The binder covers a largely hydrophobic surface on a DNA replication complex GINS family protein from Nitrososphaerota, running from the N-terminal helix across several strands to a helix bearing a tryptophan. Charged side chains dot its rim.

The target sequence: MRPEYMLEIHRIGHGMDDVKATISRNIELQVEDIAISGKEGEVMNIPLWAGEILQRNNLAELDVPDAVTDLKQALIKEQVAGEYQLATLDERFYIRLRHQMEQLDRHDRDGVEGIMMELVRMRRGKIVRLADSSRLTGELKSRITIEERLLYESISRQGGAFDGMVTKNE

The starting design, an 86-residue minibinder that lays two helices on this surface: MIKIKIKNIKFQREMKKILKPAAKKGEKLEALEEALEIFEDEDNEEGEKIKKEFIEILGEIEDELEFAKKFQKYHEKKLEEEIEQN

Computed backbone of the complex, before any changes:
């Protein structure tokens, strides 16, 4: 399966999740069958896609976790977990992080990318070892991102194919 | 104080109607890809059937995803336009 399709499905899904927002100015908007109405200071749950548009236009402030802060903490947790243990990341961790990185200027984005790639390389090594030794369990699925799940399944599949080539006899 | 929600039930429902089946088809596509690797060295009707199903499902996912992306961008653009008009 082409990984880009599954990632895009998850990106769209992430945008549809509700986030908490504080309305910055009185608004009343009607777009097709979407109605957005709120008063200054009001707190409401809105889909992330709409919330970001409102925030970009100074109409709302989103209460979302800072993905860069989460990245730095995740790297420390992964280092502390050691070589043979995989720390937990939520399914859309990299999707959230990449999304925030797109909003940074080049200097800050390059700095965050370096940290992200350190985490990626560390976890990739652990994922390769796990995929070589076991099937993907529900417990493990809850600890890896969608990108890592796709990698895990690909490695496990190729390992099986290789074993088949070695053991294939008449 | 009145709690005011964004009520976009139709948009959210239509997107979920696209995304959930597409994700399911993606899982099926993975199973077909594994089967294709087994039949990689064989020229037979079973391998050709699996290949045809793979291509059909992949095409369905591509179409559905393209529609979902356009549908979302349309609504995003309309919201931005509404904000600009007000």
């Amino acid at each position: 399966m082409r990984p880009e399709y599954m990632l895009e499905i998850h990106r769209i899904g992430h945008g549809m999740d509700d986030v908490k927002a504080t309305i910055s100015r009185n608004i009343e908007l009607q777009v097709e069958d979407i109605a957005i109405s709120g008063k200054e200071g009001e707190v409401m749950n809105i889909p992330l896609w709409a919330g970001e548009i409102l925030q970009r236009n100074n109409l709302a402030e989103l209460d979302v976790p800072d993905a860069v802060t989460d990245l730095k903490q995740a790297l420390i947790k992964e280092q502390v977990a050691g070589e043979y243990q995989l720390a937990t990341l939520d399914e859309r961790f990299y999707i959230r992080l990449r999304h925030q990185m797109e909003q940074l200027d080049r200097h800050d984005r390059d700095g965050v990318e370096g940290i992200m790639m350190e985490l990626v390389r560390m976890r990739r090594g652990k994922i390769v070892r796990l995929a070589d030794s076991s099937r993907l369990t529900g417990e493990l699925k809850s600890r890896i991102t969608i990108e890592e799940r796709l990698l895990y399944e690909s490695i496990s599949r190729q390992g099986g194919a290789f074993d088949g080539m070695v053991t294939k006899n008449e | 104080m009145i709690k005011i929600k964004i009520k976009n039930i139709k948009f959210q429902r239509e997107m979920k109607k696209i995304l959930k089946p597409a994700a399911k088809k993606g899982e099926k596509l993975e199973a077909l890809e594994e089967a294709l690797e087994i039949f990689e060295d064989e020229d037979n009707e079973e391998g050709e059937k699996i290949k045809k199903e793979f291509i059909e499902i992949l095409g369905e996912i591509e179409d559905e995803l393209e529609f979902a992306k356009k549908f979302q961008k349309y609504h995003e653009k309309k919201l931005e336009e509404e904000i600009e008009q007000n």

All structures and binding effects here are computed, and none is measured. Each variant is built on the best design so far and compared with it, and replacements always refer to the binder.

First, K24E: good idea or bad idea for binding? Neither, really, as predicted binding holds steady. This first-helix position makes no lasting contact with the target as lysine or as glutamate, which probably explains why reversing its charge matters so little. The starting design stays.

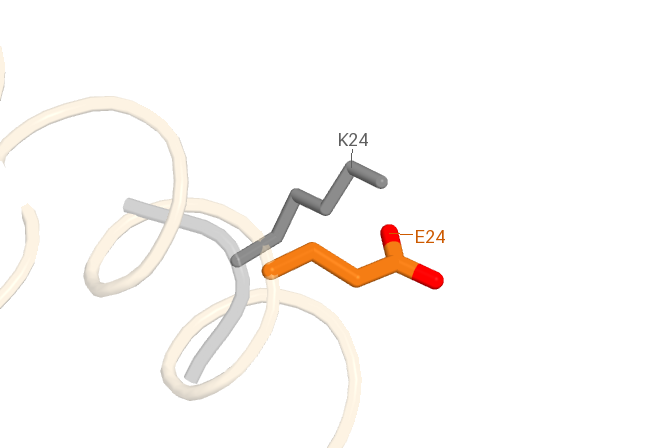
K24E, with the old side chain gray and the new one orange; target residues are blue in these close-ups, but none is near enough to appear here. Each close-up shows one of several predicted models, with close polar atoms joined by dashes; the text counts only contacts that most of the models share.

Is E33D an upgrade? No, more of a sidegrade in the model. Aspartate is a carbon shorter than glutamate but keeps the charge and the hydrogen bond to the backbone of target M1. The replacement is set aside.

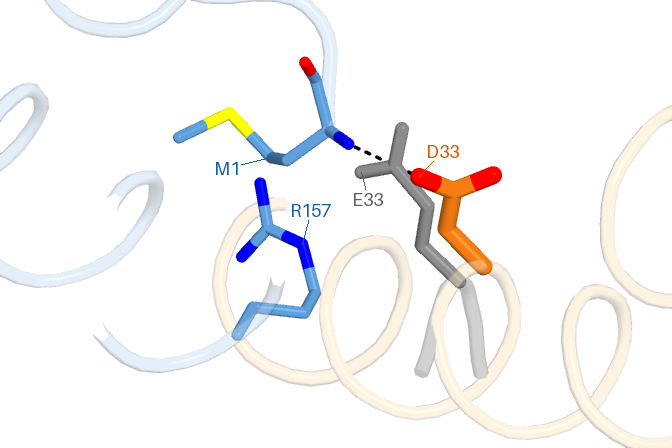
E33D beside target M1 and R157.

Is Q12S harmful or helpful? Helpful, the prediction says. The first-helix glutamine rests against target M16 and hydrogen-bonds to its backbone. Serine gives up that bond but still touches M16, meets target P47 and hydrogen-bonds to W49. Nearby, binder N8 and K10 form backbone hydrogen bonds with target A35 and D33. A small polar side chain may let this stretch settle closer. This becomes the best design so far.

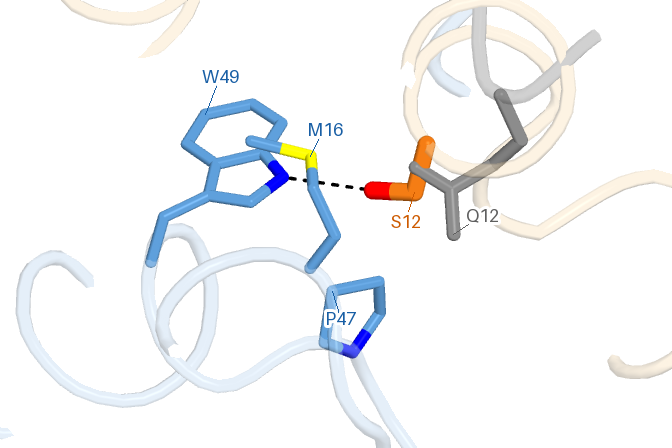
Q12S with target M16, P47 and W49.

How about K16P+L65E+A68S: good idea or bad idea? Bad idea; predicted binding drops sharply, and the model cannot place the binder with confidence. Beforehand, binder K16 touches target M16 and forms a salt bridge with D17, binder L65 sits against target Y5, E8 and I9, and binder A68 grazes target I12. Proline can disrupt a helix and glutamate suits an oily patch poorly, but this variant cannot separate the causes.

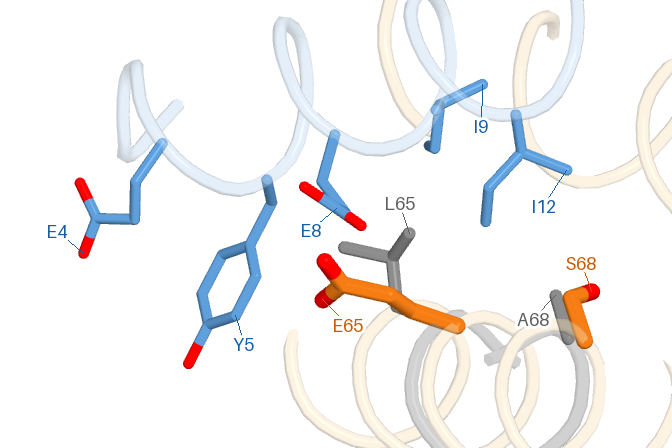
L65E and A68S near target Y5, E8, I9 and I12.

Is E76A an upgrade? No, a predicted downgrade. On the second helix, the glutamate lies against target W49 and I53, whereas alanine reaches only W49. The backbone bonds to target A35 and D33 also vanish. Even a charged side chain has carbons to pack with, and that reach may be what is missed.

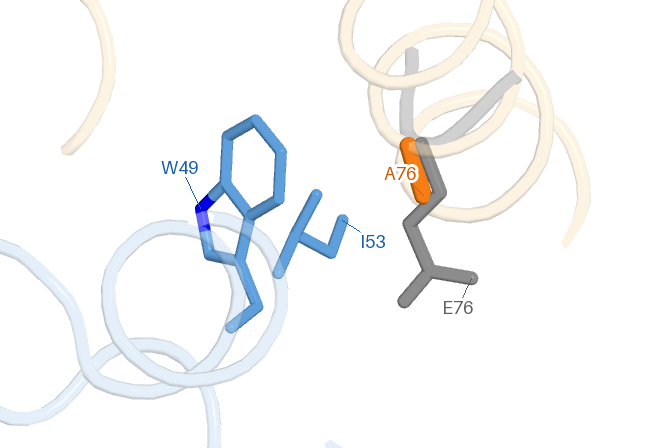
E76A beside target W49 and I53.

Is L19M+K78Y+E82M harmful or helpful? Very harmful, by the computation. Binder position 19 still meets target I9 and I12, and position 78 still meets V31, while position 82 keeps V31 but loses target L29. Elsewhere, a salt bridge to target R149 and hydrogen bonds to E32 and A35 disappear. The modest changes at the replaced positions do not clearly explain so large a fall.

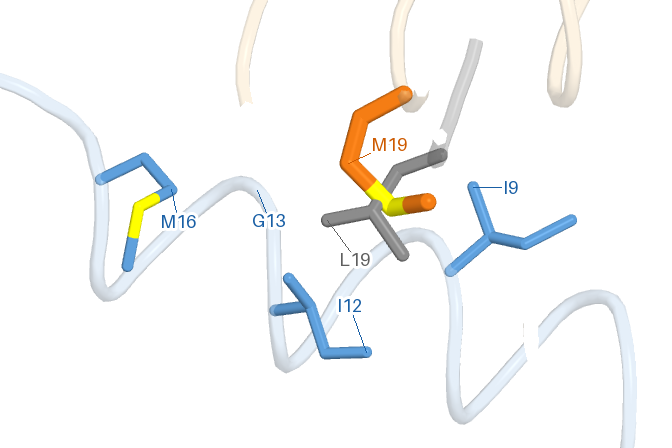
L19M among target I9, I12, G13 and M16.

Next, L65I+A68L+K69E: good or bad for binding? Bad; predicted affinity falls. On the second helix, isoleucine keeps the contacts of L65, and leucine at 68 reaches target I12 more fully. Binder K69, which lay against target E8, becomes a glutamate that touches I12 but puts its negative charge near E8. Repulsion is a plausible cost, though binder S12 also loses its bond to target W49, and no replacement is tested alone.

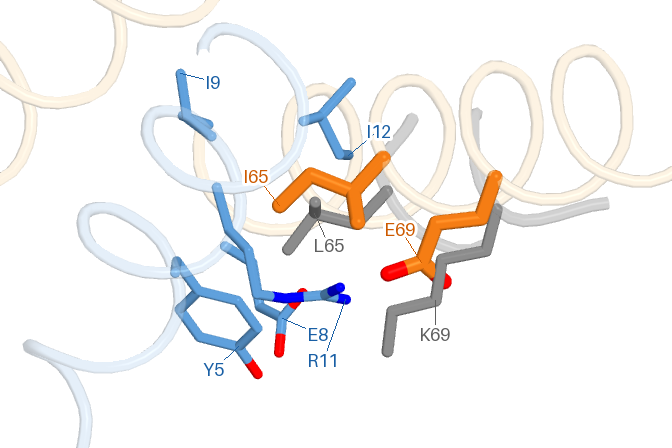
L65I and K69E near target Y5, E8, I9 and I12.

Is E80K an upgrade? No, the model calls it a downgrade. Both side chains touch target I53 from the second helix, but glutamate forms a salt bridge with target R56, where lysine sets one positive charge beside another. Trading attraction for repulsion is the likely cause, so E80 stays.

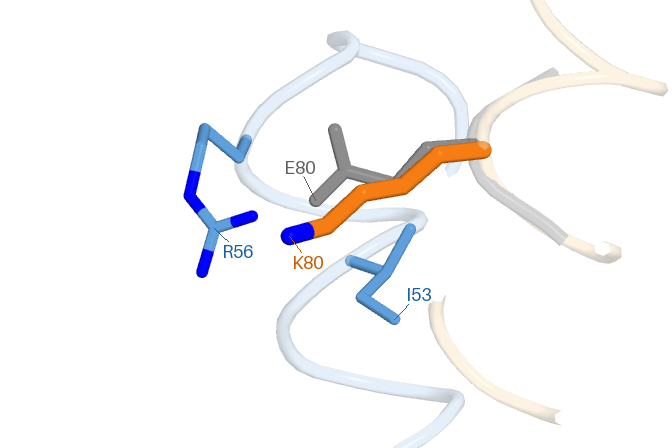
E80K with target I53 and R56.

Is K10R+F11L+L19E harmful or helpful? Harmful, and by a wide predicted margin. Arginine at 10 loses the backbone bond to target D33 and only brushes that residue. Leucine at 11 keeps target W49 but swaps M16 for I34. Glutamate at 19 gives up the leucine's packing against target I9 and I12, merely skimming I9, G13 and R92. That lost hydrophobic cover is a reasonable suspect, though any of the three could contribute.

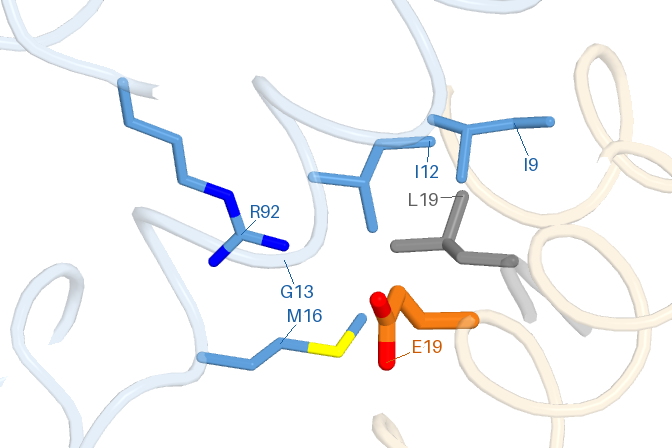
L19E near target I9, I12, G13 and R92.

And K16Y+L58I+E76I: good idea or bad? Bad idea, with a steep fall in computed binding. Tyrosine at 16 loses the lysine's contact with target M16 and its salt bridge to D17. The isoleucines preserve the old contacts, 58 with target Y5 and 76 with W49 and I53. The missing salt bridge may matter, as may isoleucine's branched shape, which suits helices less well than the residues it replaces.

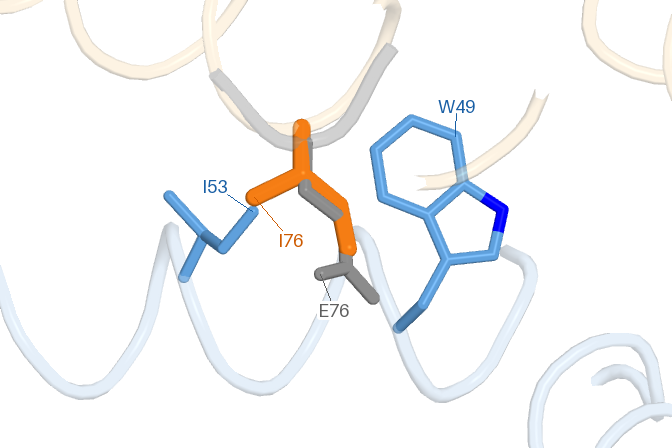
E76I against target W49 and I53.

Is G26V+E33D+E82L an upgrade? Yes, a predicted upgrade. Valine at 26 rests on target M6, which glycine hardly reached, and binder A23 now meets M6 and I9. Leucine at 82, near the end of the second helix, keeps target L29 and V31 and adds Q30. Aspartate at 33 loses a salt bridge to target R2. Since E33D alone changed little earlier, the added hydrophobic packing is the likelier benefit, though its source could be either end. All three join Q12S in the best design so far.

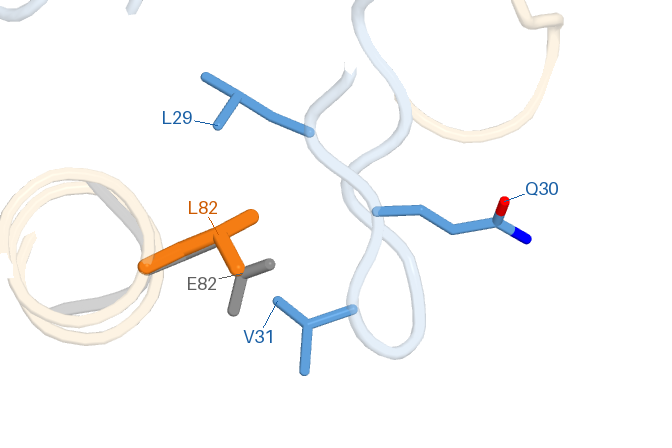
E82L against target L29, Q30 and V31.

Is N8L+L65I+E76R harmful or helpful? Harmful, the model suggests. Asparagine at 8 only skims target D33, I34 and A35, while leucine nestles against I36, P47, W49 and A50. Positions 65 and 76 keep their partners, and binder M15 loses target I12. The contacts do not explain the decline, a reminder that touching more of the target need not help.

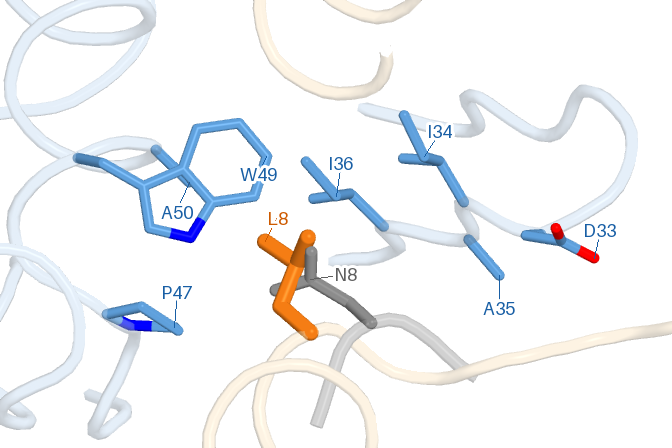
N8L among target I36, P47, W49 and A50.

Now E76A on this newer design: good idea or bad? Bad idea; predicted binding drops again. Alanine once more keeps target W49 and loses I53, and this time binder S12 loses its hydrogen bond to W49. The repeat suggests that the longer side chain helps seat the binder here.

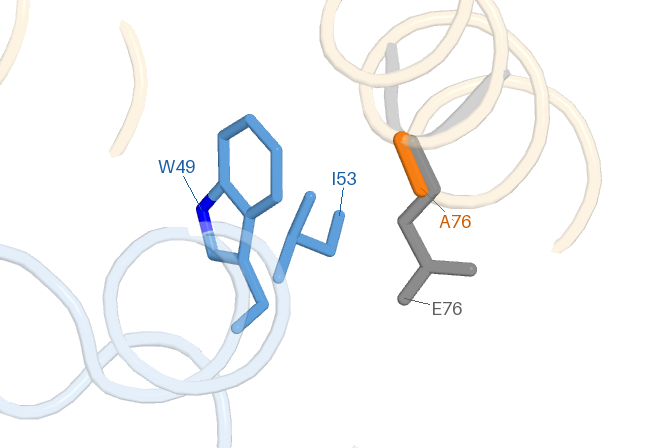
E76A next to target W49 and I53.

Is L65E by itself an upgrade? No, a severe predicted downgrade, with no reliable placement of the binder. The leucine covers target Y5 and I9, and a glutamate would probably bury its charge there, close to the acidic E8. This replacement could have been enough to sink the earlier K16P+L65E+A68S variant.

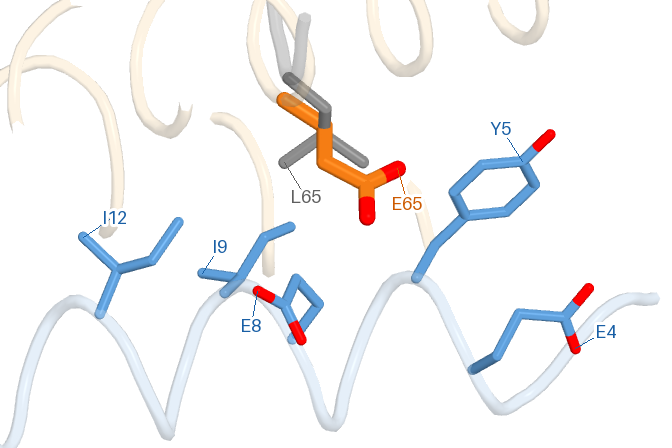
L65E near target E4, Y5, E8 and I9.

Is L19E+E34D+E62D harmful or helpful? Strongly harmful, as modelled. Glutamate at 19 finds a salt bridge with target R92 but abandons I9 and I12, and binder A23 and L65 lose I9 too. Aspartate at 34 keeps the salt bridge to target R157 with less packing, and aspartate at 62 keeps the hydrogen bond to Y5. Both variants containing L19E fare very poorly, hinting that this spot needs hydrophobic cover, though neither isolates it.

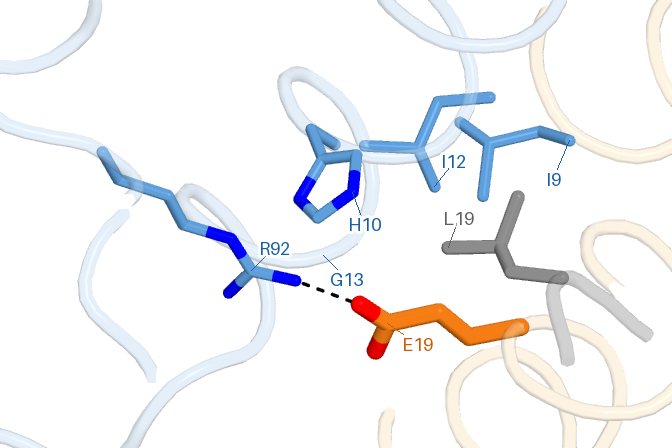
L19E with target I9, I12 and R92.

Then L29G: good idea or bad idea for binding? Neither, really; computed affinity stays about level. The binder's first-helix leucine has no persistent target contact in this design, and glycine just grazes target M1. Binder D33 and L58 pick up M1, while L58 loses target Y5 and binder E30 loses its salt bridge to R157. These shifts may offset each other, and the leucine stays.

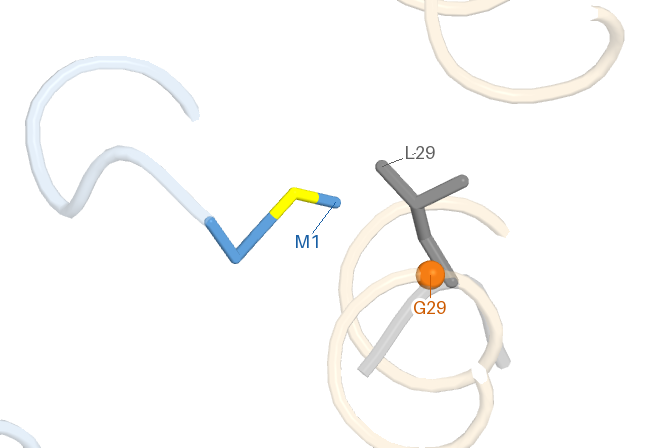
L29G beside target M1.

The best design overall carries Q12S+G26V+E33D+E82L, with a confidently modelled interface and far better predicted binding than the start.

Its sequence: MIKIKIKNIKFSREMKKILKPAAKKVEKLEALDEALEIFEDEDNEEGEKIKKEFIEILGEIEDELEFAKKFQKYHEKKLEELIEQN

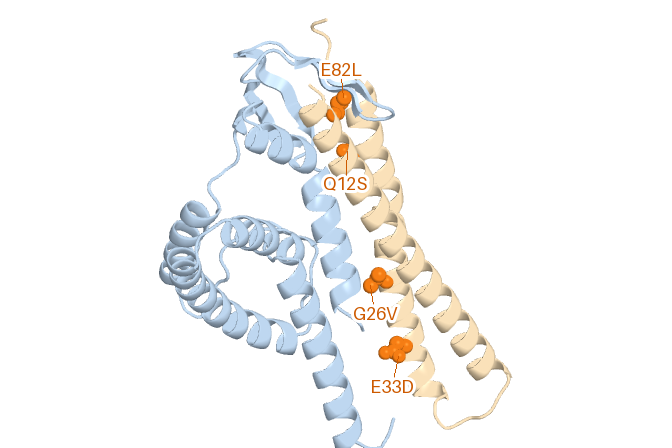
The final complex, with the target pale blue, the binder pale orange and the side chains that differ from the start as orange spheres.

For this target, the predictions favor hydrophobic cover over its N-terminal helix: binder L65 on Y5 and I9 and, less directly supported, binder L19 on I9 and I12. Binder V26 on target M6 and binder L82 on target L29 and V31 extend that cover, though they are only tested together. Around target W49, where binder F11 and L79 also pack, the predictions favor a small hydrogen-bonding serine at 12 and the glutamate at 76, which reaches target I53.

At the rim they favor complementary charges, most clearly binder E80 facing target R56, and more tentatively binder K16 and K69 near target D17 and E8. Binder positions 24, 29 and 33 appear tolerant of the replacements tried. The changes to avoid, by these predictions, are glutamate at 65 and probably at 19, alanine at 76, and a positive charge at 80.